# Shaping a nanobody against a phage tail protein

The target is a phage tail protein from Rhodospirillales, possibly a single domain of it, and the binder is a 126-residue nanobody.

Target sequence: MAKPIGGTCYFKVDGVQLELASDDVTIDIQATEKKGVVAGYYTESDCIPSIEGEFVVPRSFPMQKILRMDNGTITVELKSGLTASLSGAYLADRAPVEGGKGTIKMKFEGTRGEWL

Starting design: QVQLQESGGGLVMTGGSLRLSCAVSGRTGSIAQVAWFRQAPGKEREFVSGMNWLDGNTYSADSVKDRFTISRDKTKNTVYLQMNSLKPEDTAVYYCAATFRFVLRWDKLLPRVDYWGQGTQVTVSS

A model of the two together, with the target as the first chain:
Amino acid sequence: MAKPIGGTCYFKVDGVQLELASDDVTIDIQATEKKGVVAGYYTESDCIPSIEGEFVVPRSFPMQKILRMDNGTITVELKSGLTASLSGAYLADRAPVEGGKGTIKMKFEGTRGEWL
Amino acid sequence: QVQLQESGGGLVMTGGSLRLSCAVSGRTGSIAQVAWFRQAPGKEREFVSGMNWLDGNTYSADSVKDRFTISRDKTKNTVYLQMNSLKPEDTAVYYCAATFRFVLRWDKLLPRVDYWGQGTQVTVSS
Repeated sequence: MAKPIGGTCYFKVDGVQLELASDDVTIDIQATEKKGVVAGYYTESDCIPSIEGEFVVPRSFPMQKILRMDNGTITVELKSGLTASLSGAYLADRAPVEGGKGTIKMKFEGTRGEWL
Repeated sequence: QVQLQESGGGLVMTGGSLRLSCAVSGRTGSIAQVAWFRQAPGKEREFVSGMNWLDGNTYSADSVKDRFTISRDKTKNTVYLQMNSLKPEDTAVYYCAATFRFVLRWDKLLPRVDYWGQGTQVTVSS
């Protein structure tokens, strides 16, 4: 039995739990930078909040719901109970589904990310 | 930006103990994870022990999990690595690391580290 590194989590899209193919999950919901440019002015380099992972794609996988989602809510609950929330969520990028693996890599972006 | 400064390294005998400190300063409210890494001469930098900043949950590599403990003092913004039962193979430069992103797997953290300290040498003699 493979020993987990770091922990496990529950990954939900609009309340529907997805099965992770691995625990290679990255949550990037707090990155906003401000940079000075010239004498009293600055630019803001916004990082779009995102959550990404790799998922098992069973027959019941809600592919069309995810593809059409444009204002969803994604939650990732850690083993400790600490939960990340991504609002205004949409699928920003995905890998093709590989027939031999039955998994898909997906990156979700949203308008607001927060830890609950 | 975040600055990390390690201290507490030095020479210690096999079986001894040492506590490393990492002073964390700057924009610390954005930190998601903090970890200790080490690098022996001629070897790759490797994960030692880490802490999720928000909930305090910790994880240590199998090679040190019974001997090394990561902890913190929130009032001083200082992270510690308590190293017990030291062995010559623990000889390395120890680095404090921090990231803004939460990376669930500790073995995937290295390429995602945003800030590194300068390192502190730990030498364990026979």

The starting design has no reliably modelled position on the target. All structures here are computer-generated, and binding effects are predicted from them rather than measured.

Residues are numbered sequentially along each chain, not by an antibody scheme. Every substitution is in the binder's CDR loops and is made on the best design so far.

## CDR2 and position 105 of CDR3

Trial 1. Should we worry that Asn57→Met + Arg105→Asn might harm binding?

Result: No, predicted binding improves greatly, and this becomes the best design so far. The nanobody now settles into a definite position. Asn105 rests against the target's Asp23 and hydrogen-bonds to it, while Met57 only grazes the target's Ser80. Asparagine's short amide suits a nearby carboxylate, but neither substitution is tested alone.

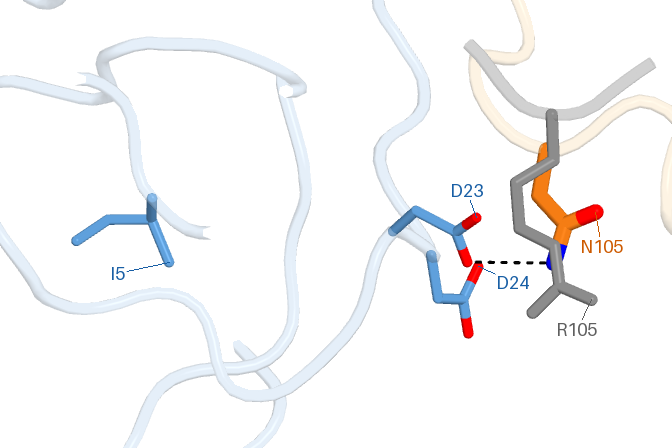
Arg105→Asn beside target Ile5, Asp23 and Asp24, with the old side chain gray, the new one orange and target residues blue. Only one of the repeated predictions is pictured each time, with dashes for its possible hydrogen bonds; a bond that most other predictions lack is treated as absent in the text.

Trial 2. Does Asp55→Arg + Asn105→Lys give the target a stronger partner?

Result: No, a far weaker one is predicted. The model cannot place this variant reliably. Asp55 hydrogen-bonded to the target's Ser80 and lay against Ser80 and Leu82, while Asn105 held Asp23. Long, positive side chains may fit these close polar contacts poorly, even beside an acid.

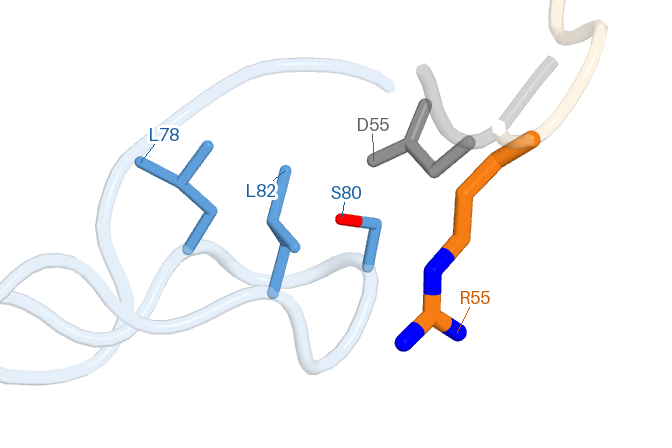
Asp55→Arg with target Leu78, Ser80 and Leu82.

Trial 3. After Met57→Gln + Asn105→His, does binding go down?

Result: Yes, it is predicted to fall sharply. No dependable binding position emerges. Met57 contributed little contact, so the likelier cause is that histidine's ring cannot reproduce Asn105's bond to the target's Asp23.

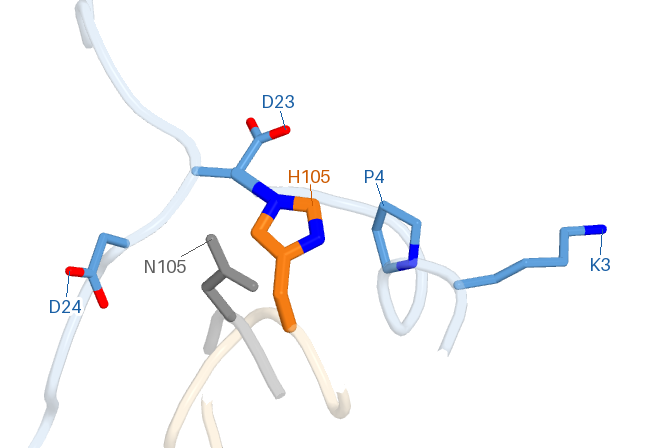
Asn105→His with target Lys3, Pro4, Asp23 and Asp24.

## CDR1 and the middle of CDR3

Trial 4. Is Ser30→His + Phe102→Leu an improvement?

Result: No, it is a predicted step backward. His30 skims the target's Gln30, as serine did. Leu102 keeps phenylalanine's backbone hydrogen bond to the target's Ile27 and its packing against Ile27, Leu78 and Trp115. Binder Leu104 trades contact with Asp23 for Leu78, and Asn105 adds a backbone bond to Asp23. These contacts do not explain the decline.

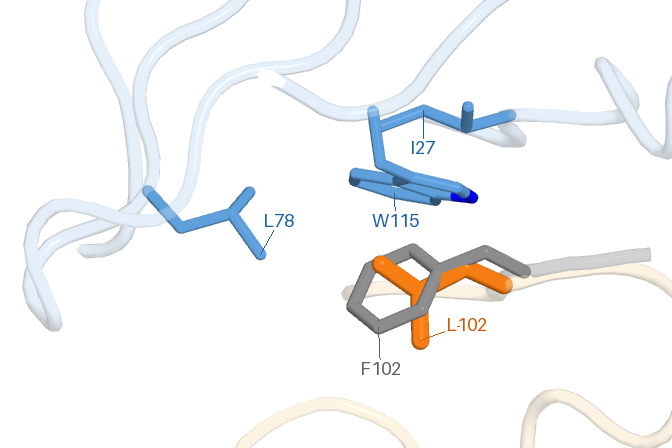
Phe102→Leu with target Ile27, Leu78 and Trp115.

Trial 5. Is Ser30→Pro + Leu104→Ile positive, negative or neutral for affinity?

Result: Strongly negative, by prediction. The variant's placement becomes uncertain. Leu104 lay against the target's Asp23 and Val25, with a backbone hydrogen bond to Val25. Isoleucine branches closer to the backbone and may fit less well, while proline could distort CDR1.

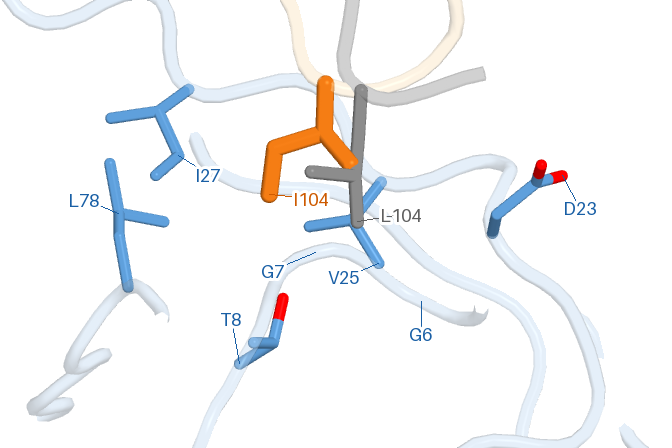
Leu104→Ile with target Gly6, Gly7, Thr8, Asp23, Val25, Ile27 and Leu78.

Trial 6. Where does Phe102→Val + Leu104→Arg stand against the best design so far?

Result: Far behind in predicted binding. No convincing complex forms. Valine probably cannot span the target's Ile27, Leu78 and Trp115 as Phe102 did, and arginine would bring a charge to the nonpolar surface around Val25.

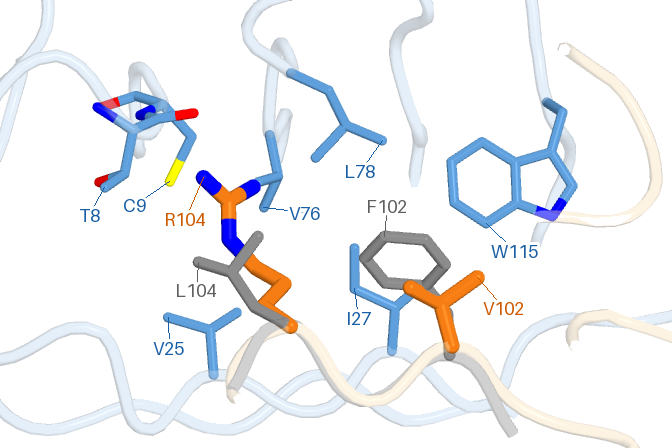
Phe102→Val + Leu104→Arg laid onto the earlier design's pose, with target Cys9, Val25, Ile27, Leu78 and Trp115 among the residues drawn.

Trial 7. Is there reason to fear that Arg101→Lys + Phe102→Met will hurt binding?

Result: No, predicted binding improves, and both substitutions are carried forward. Lys101 lies against the target's Asp28 as arginine did, though near the like-charged Lys34. Met102 keeps the backbone bond to Ile27 and the packing on Ile27 and Trp115, but releases Leu78.

Binder Leu104 leaves Asp23 to touch Cys9 and Leu78, and binder Phe100 gains contact with Lys34. Flexible methionine may let the loop settle more snugly, although the gain belongs to the pair.

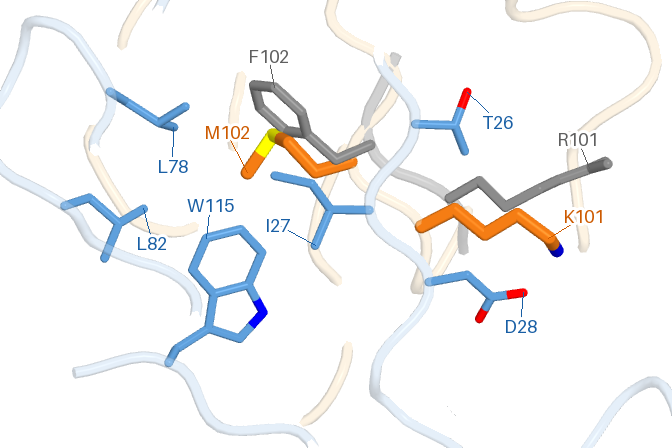
Arg101→Lys + Phe102→Met with target Thr26, Ile27, Asp28, Leu78, Leu82 and Trp115.

Trial 8. Would Ala32→Ser + Gln33→Arg make a stronger partner?

Result: No, a much weaker one is expected. The model finds no settled position. Neither original residue touched the target consistently, so contacts offer no explanation. These CDR1 positions may support the loops' shape.

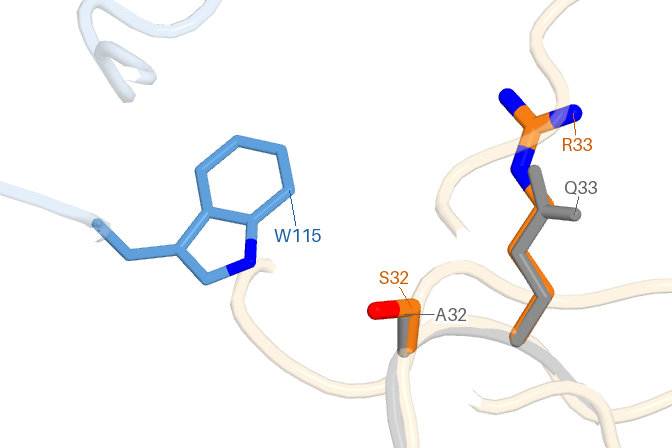
Ala32→Ser + Gln33→Arg laid onto the earlier design's pose, with target Trp115.

## The hydrophobic surface and its rim

Trial 9. Does binding drop with Leu54→Phe + Leu104→Phe?

Result: Yes, steeply, in the prediction. The complex is no longer well defined. Leu54 in CDR2 sat against the target's Leu82 and Trp115, and Leu104 against Cys9, Val25 and Leu78. Phenylalanine is also hydrophobic, but its ring may be too bulky at either site.

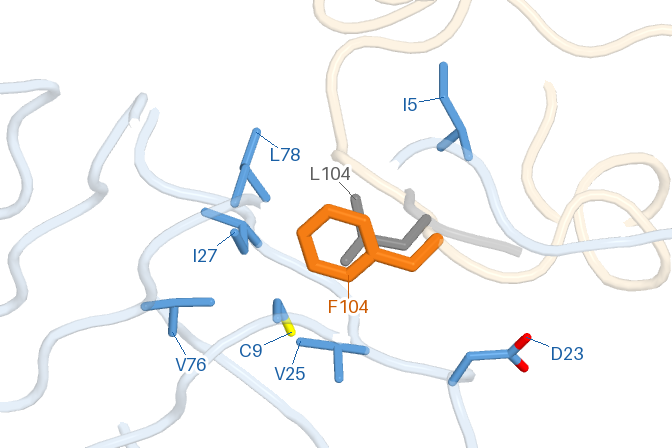
Leu104→Phe with target Ile5, Cys9, Asp23, Val25, Ile27, Val76 and Leu78.

Trial 10. Does Lys101→His + Leu104→Ile improve on the best design so far?

Result: No, it is predicted to be a large step back. His101 still touches the target's Asp28, without the like-charge encounter with Lys34. Ile104 keeps its backbone bond and packing with Val25 but misses Cys9 and Leu78. Met102 picks up Leu78, while binder Ser30 loses its hydrogen bond and packing with Glu33, and Phe100 leaves Lys34. The interface appears to loosen in several places.

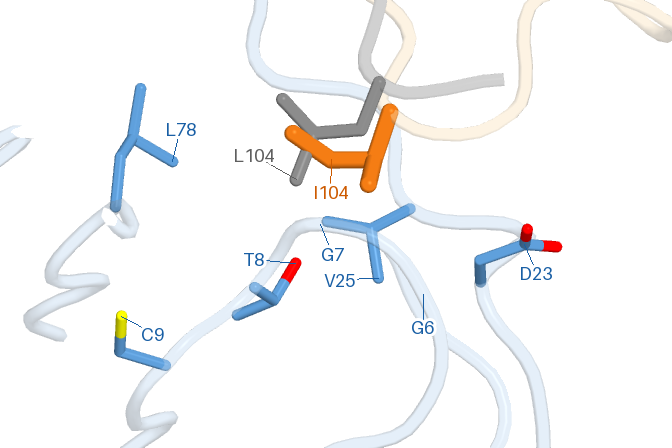
Leu104→Ile with target Gly6, Gly7, Thr8, Cys9, Asp23, Val25 and Leu78.

Trial 11. How would you rate Leu104→Gln + Arg112→Phe for affinity?

Result: Very negative, the prediction suggests. The nanobody has no clear resting place. Glutamine would put a polar amide into Leu104's nonpolar site. Arg112 in CDR3 lay against the target's Thr26, hydrogen-bonded to it and formed a salt bridge with Glu52; a phenyl ring can make neither bond.

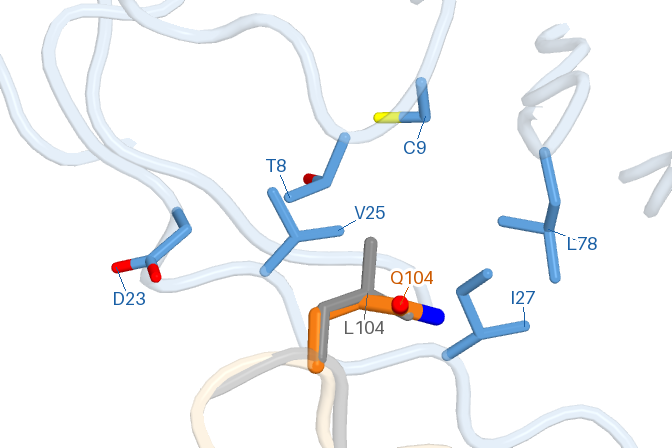
Leu104→Gln laid onto the earlier design's pose, with target Thr8, Cys9, Asp23, Val25, Ile27 and Leu78.

Trial 12. Is Met102→Phe + Leu104→Ala ahead of the best design so far, behind it or level?

Result: Far behind, as modelled. Its placement is unreliable. Phe102 was compatible with a defined complex earlier, so suspicion falls on alanine, probably too short to reach the target's Cys9 and Leu78.

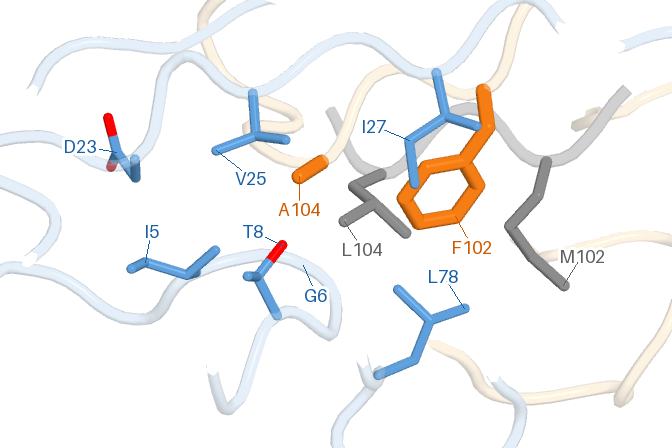
Met102→Phe + Leu104→Ala with target Asp23, Val25, Ile27 and Leu78 among the residues drawn.

Trial 13. Might Ser30→Ala + Leu104→Val damage binding?

Result: Yes, binding is predicted to worsen. Without serine's hydroxyl, Ala30 loses the target's Glu33 and merely brushes Gln30. Val104 retains Cys9 and Val25, including the backbone bond, but falls short of Leu78. Binder Asp55 stops packing against Ser80, and Lys101 is no longer close to Lys34. The lost bond and thinner packing plausibly share the cost.

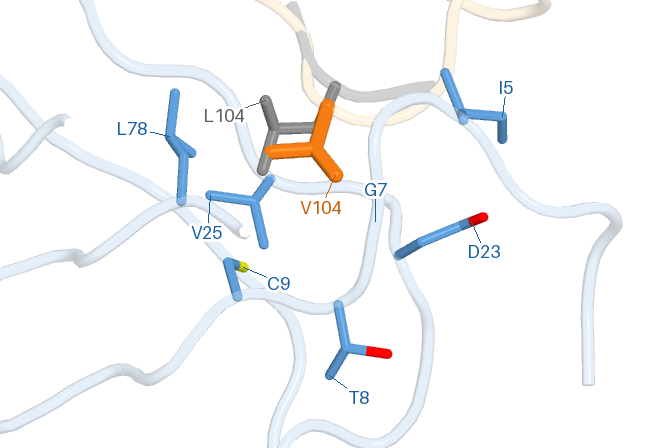
Leu104→Val with target Ile5, Gly7, Thr8, Cys9, Asp23, Val25 and Leu78.

## The polar edges and neighboring packing sites

Trial 14. Does the target gain a stronger partner from Ser30→Gln + Lys101→His?

Result: No, the predicted partner is far weaker. The binder's Gln30 makes no lasting contact, and its Arg27 loses a salt bridge to the target's Glu33, undoing CDR1's hold on that acid. His101 stays on Asp28, Met102 trades packing on Ile27 for Leu78, and Phe100 leaves Lys34. As in trial 10, removing the like-charge encounter does not make up for the losses.

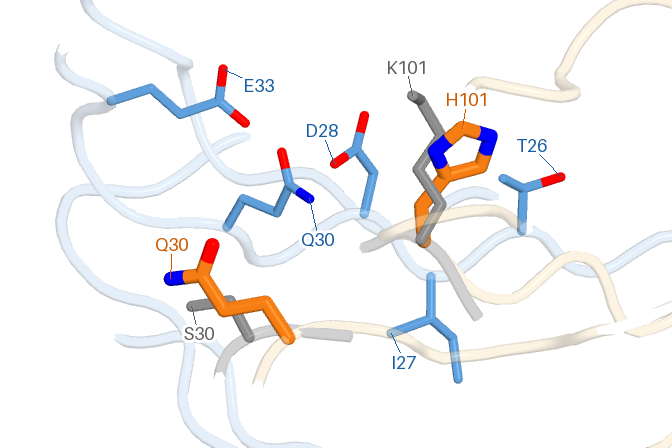
Ser30→Gln + Lys101→His with target Thr26, Ile27, Asp28, Gln30 and Glu33.

Trial 15. Following Leu54→Asp + Asn105→Met, does binding decline?

Result: Yes, a large decline is computed. No trustworthy arrangement is found. Aspartate would set a charge against the target's hydrophobic Leu82 and Trp115. Asn105 bonded to Asp23 through both backbone and side chain, and methionine lacks the amide for the latter.

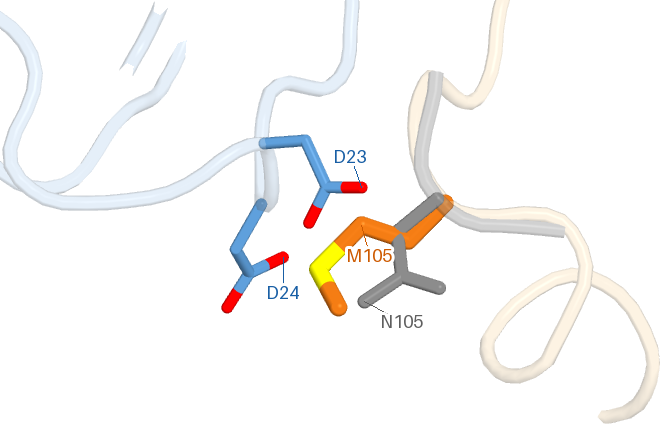
Asn105→Met laid onto the earlier design's pose, with target Asp23 and Asp24.

Trial 16. Is Leu54→Ser + Leu104→Gly a step forward?

Result: No, the prediction is far poorer. The model cannot settle on a complex. Serine offers the target's Leu82 and Trp115 little nonpolar surface. Glycine offers Cys9, Val25 and Leu78 no side chain at all and may also make CDR3 floppier.

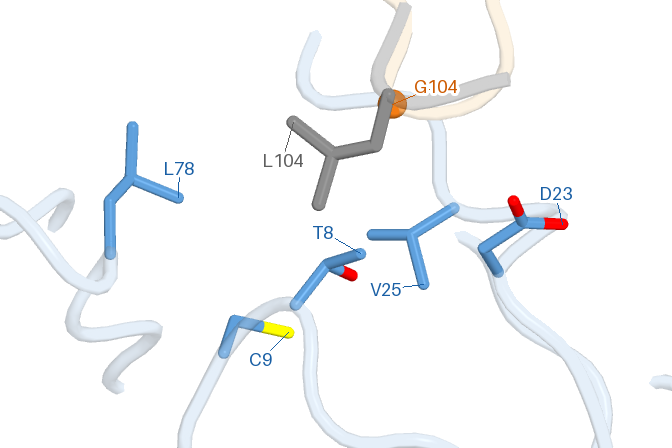
Leu104→Gly laid onto the earlier design's pose, with target Thr8, Cys9, Asp23, Val25 and Leu78.

Trial 17. Does Lys101→Tyr + Met102→Ile count as positive, negative or neutral?

Result: Strongly negative for predicted affinity. The binding position is left unresolved. Tyrosine removes the positive charge beside the target's Asp28, and isoleucine's early branch may disturb Met102's backbone bond and fit against Ile27 and Trp115.

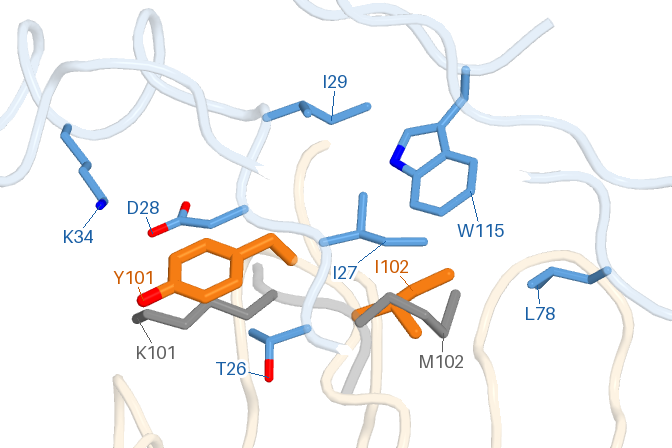
Lys101→Tyr + Met102→Ile laid onto the earlier design's pose, with target Ile27, Asp28, Lys34 and Trp115 among the residues drawn.

## What this target wants

The best design overall comes from trial 7 and carries Asn57→Met + Arg101→Lys + Phe102→Met + Arg105→Asn. Its predicted binding is far better than the start's, though the modelled interface is only moderately certain.

Final design: QVQLQESGGGLVMTGGSLRLSCAVSGRTGSIAQVAWFRQAPGKEREFVSGMNWLDGMTYSADSVKDRFTISRDKTKNTVYLQMNSLKPEDTAVYYCAATFKMVLNWDKLLPRVDYWGQGTQVTVSS

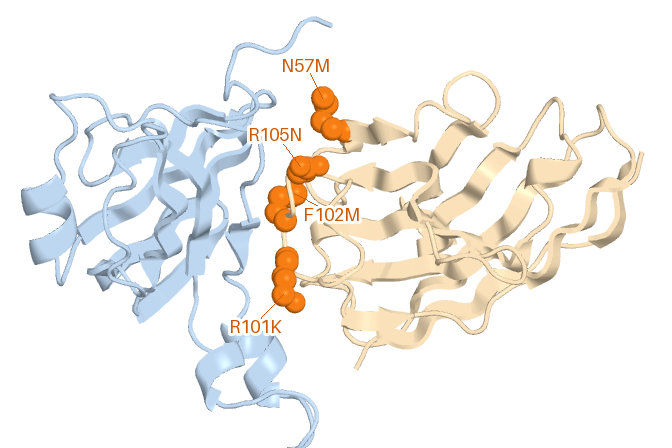
The whole final complex, with the target pale blue, the binder pale orange and side chains that differ from the start as orange spheres.

The predictions favor a CDR3 that runs along the target's strand edge, with binder positions 102, 104 and 105 making backbone hydrogen bonds to Ile27, Val25 and Asp23. They favor flexible, nonpolar methionine at 102, leucine at 104 to reach Cys9, Val25 and Leu78, and asparagine's small amide at 105. From CDR2, Leu54 covers Leu82 and Trp115 while Asp55 bonds to Ser80.

Around this core, the favored design meets the target's acids with positive side chains: binder Arg27 with Glu33, Lys101 with Asp28, Lys108 with Asp24 (despite the target's nearby Lys105) and Arg112 with Glu52. Binder Ser30 adds a hydroxyl for Glu33, and Phe100 rests on the target's Gln30 and Lys34.

Because every trial pairs substitutions, single-position lessons remain inferences. Still, the predictions argue against changing the size, branching or polarity of Leu54 and Leu104, putting rings at 101 or larger residues at 105, branching 102 near its backbone, and assuming that noncontacting CDR1 residues are free to change.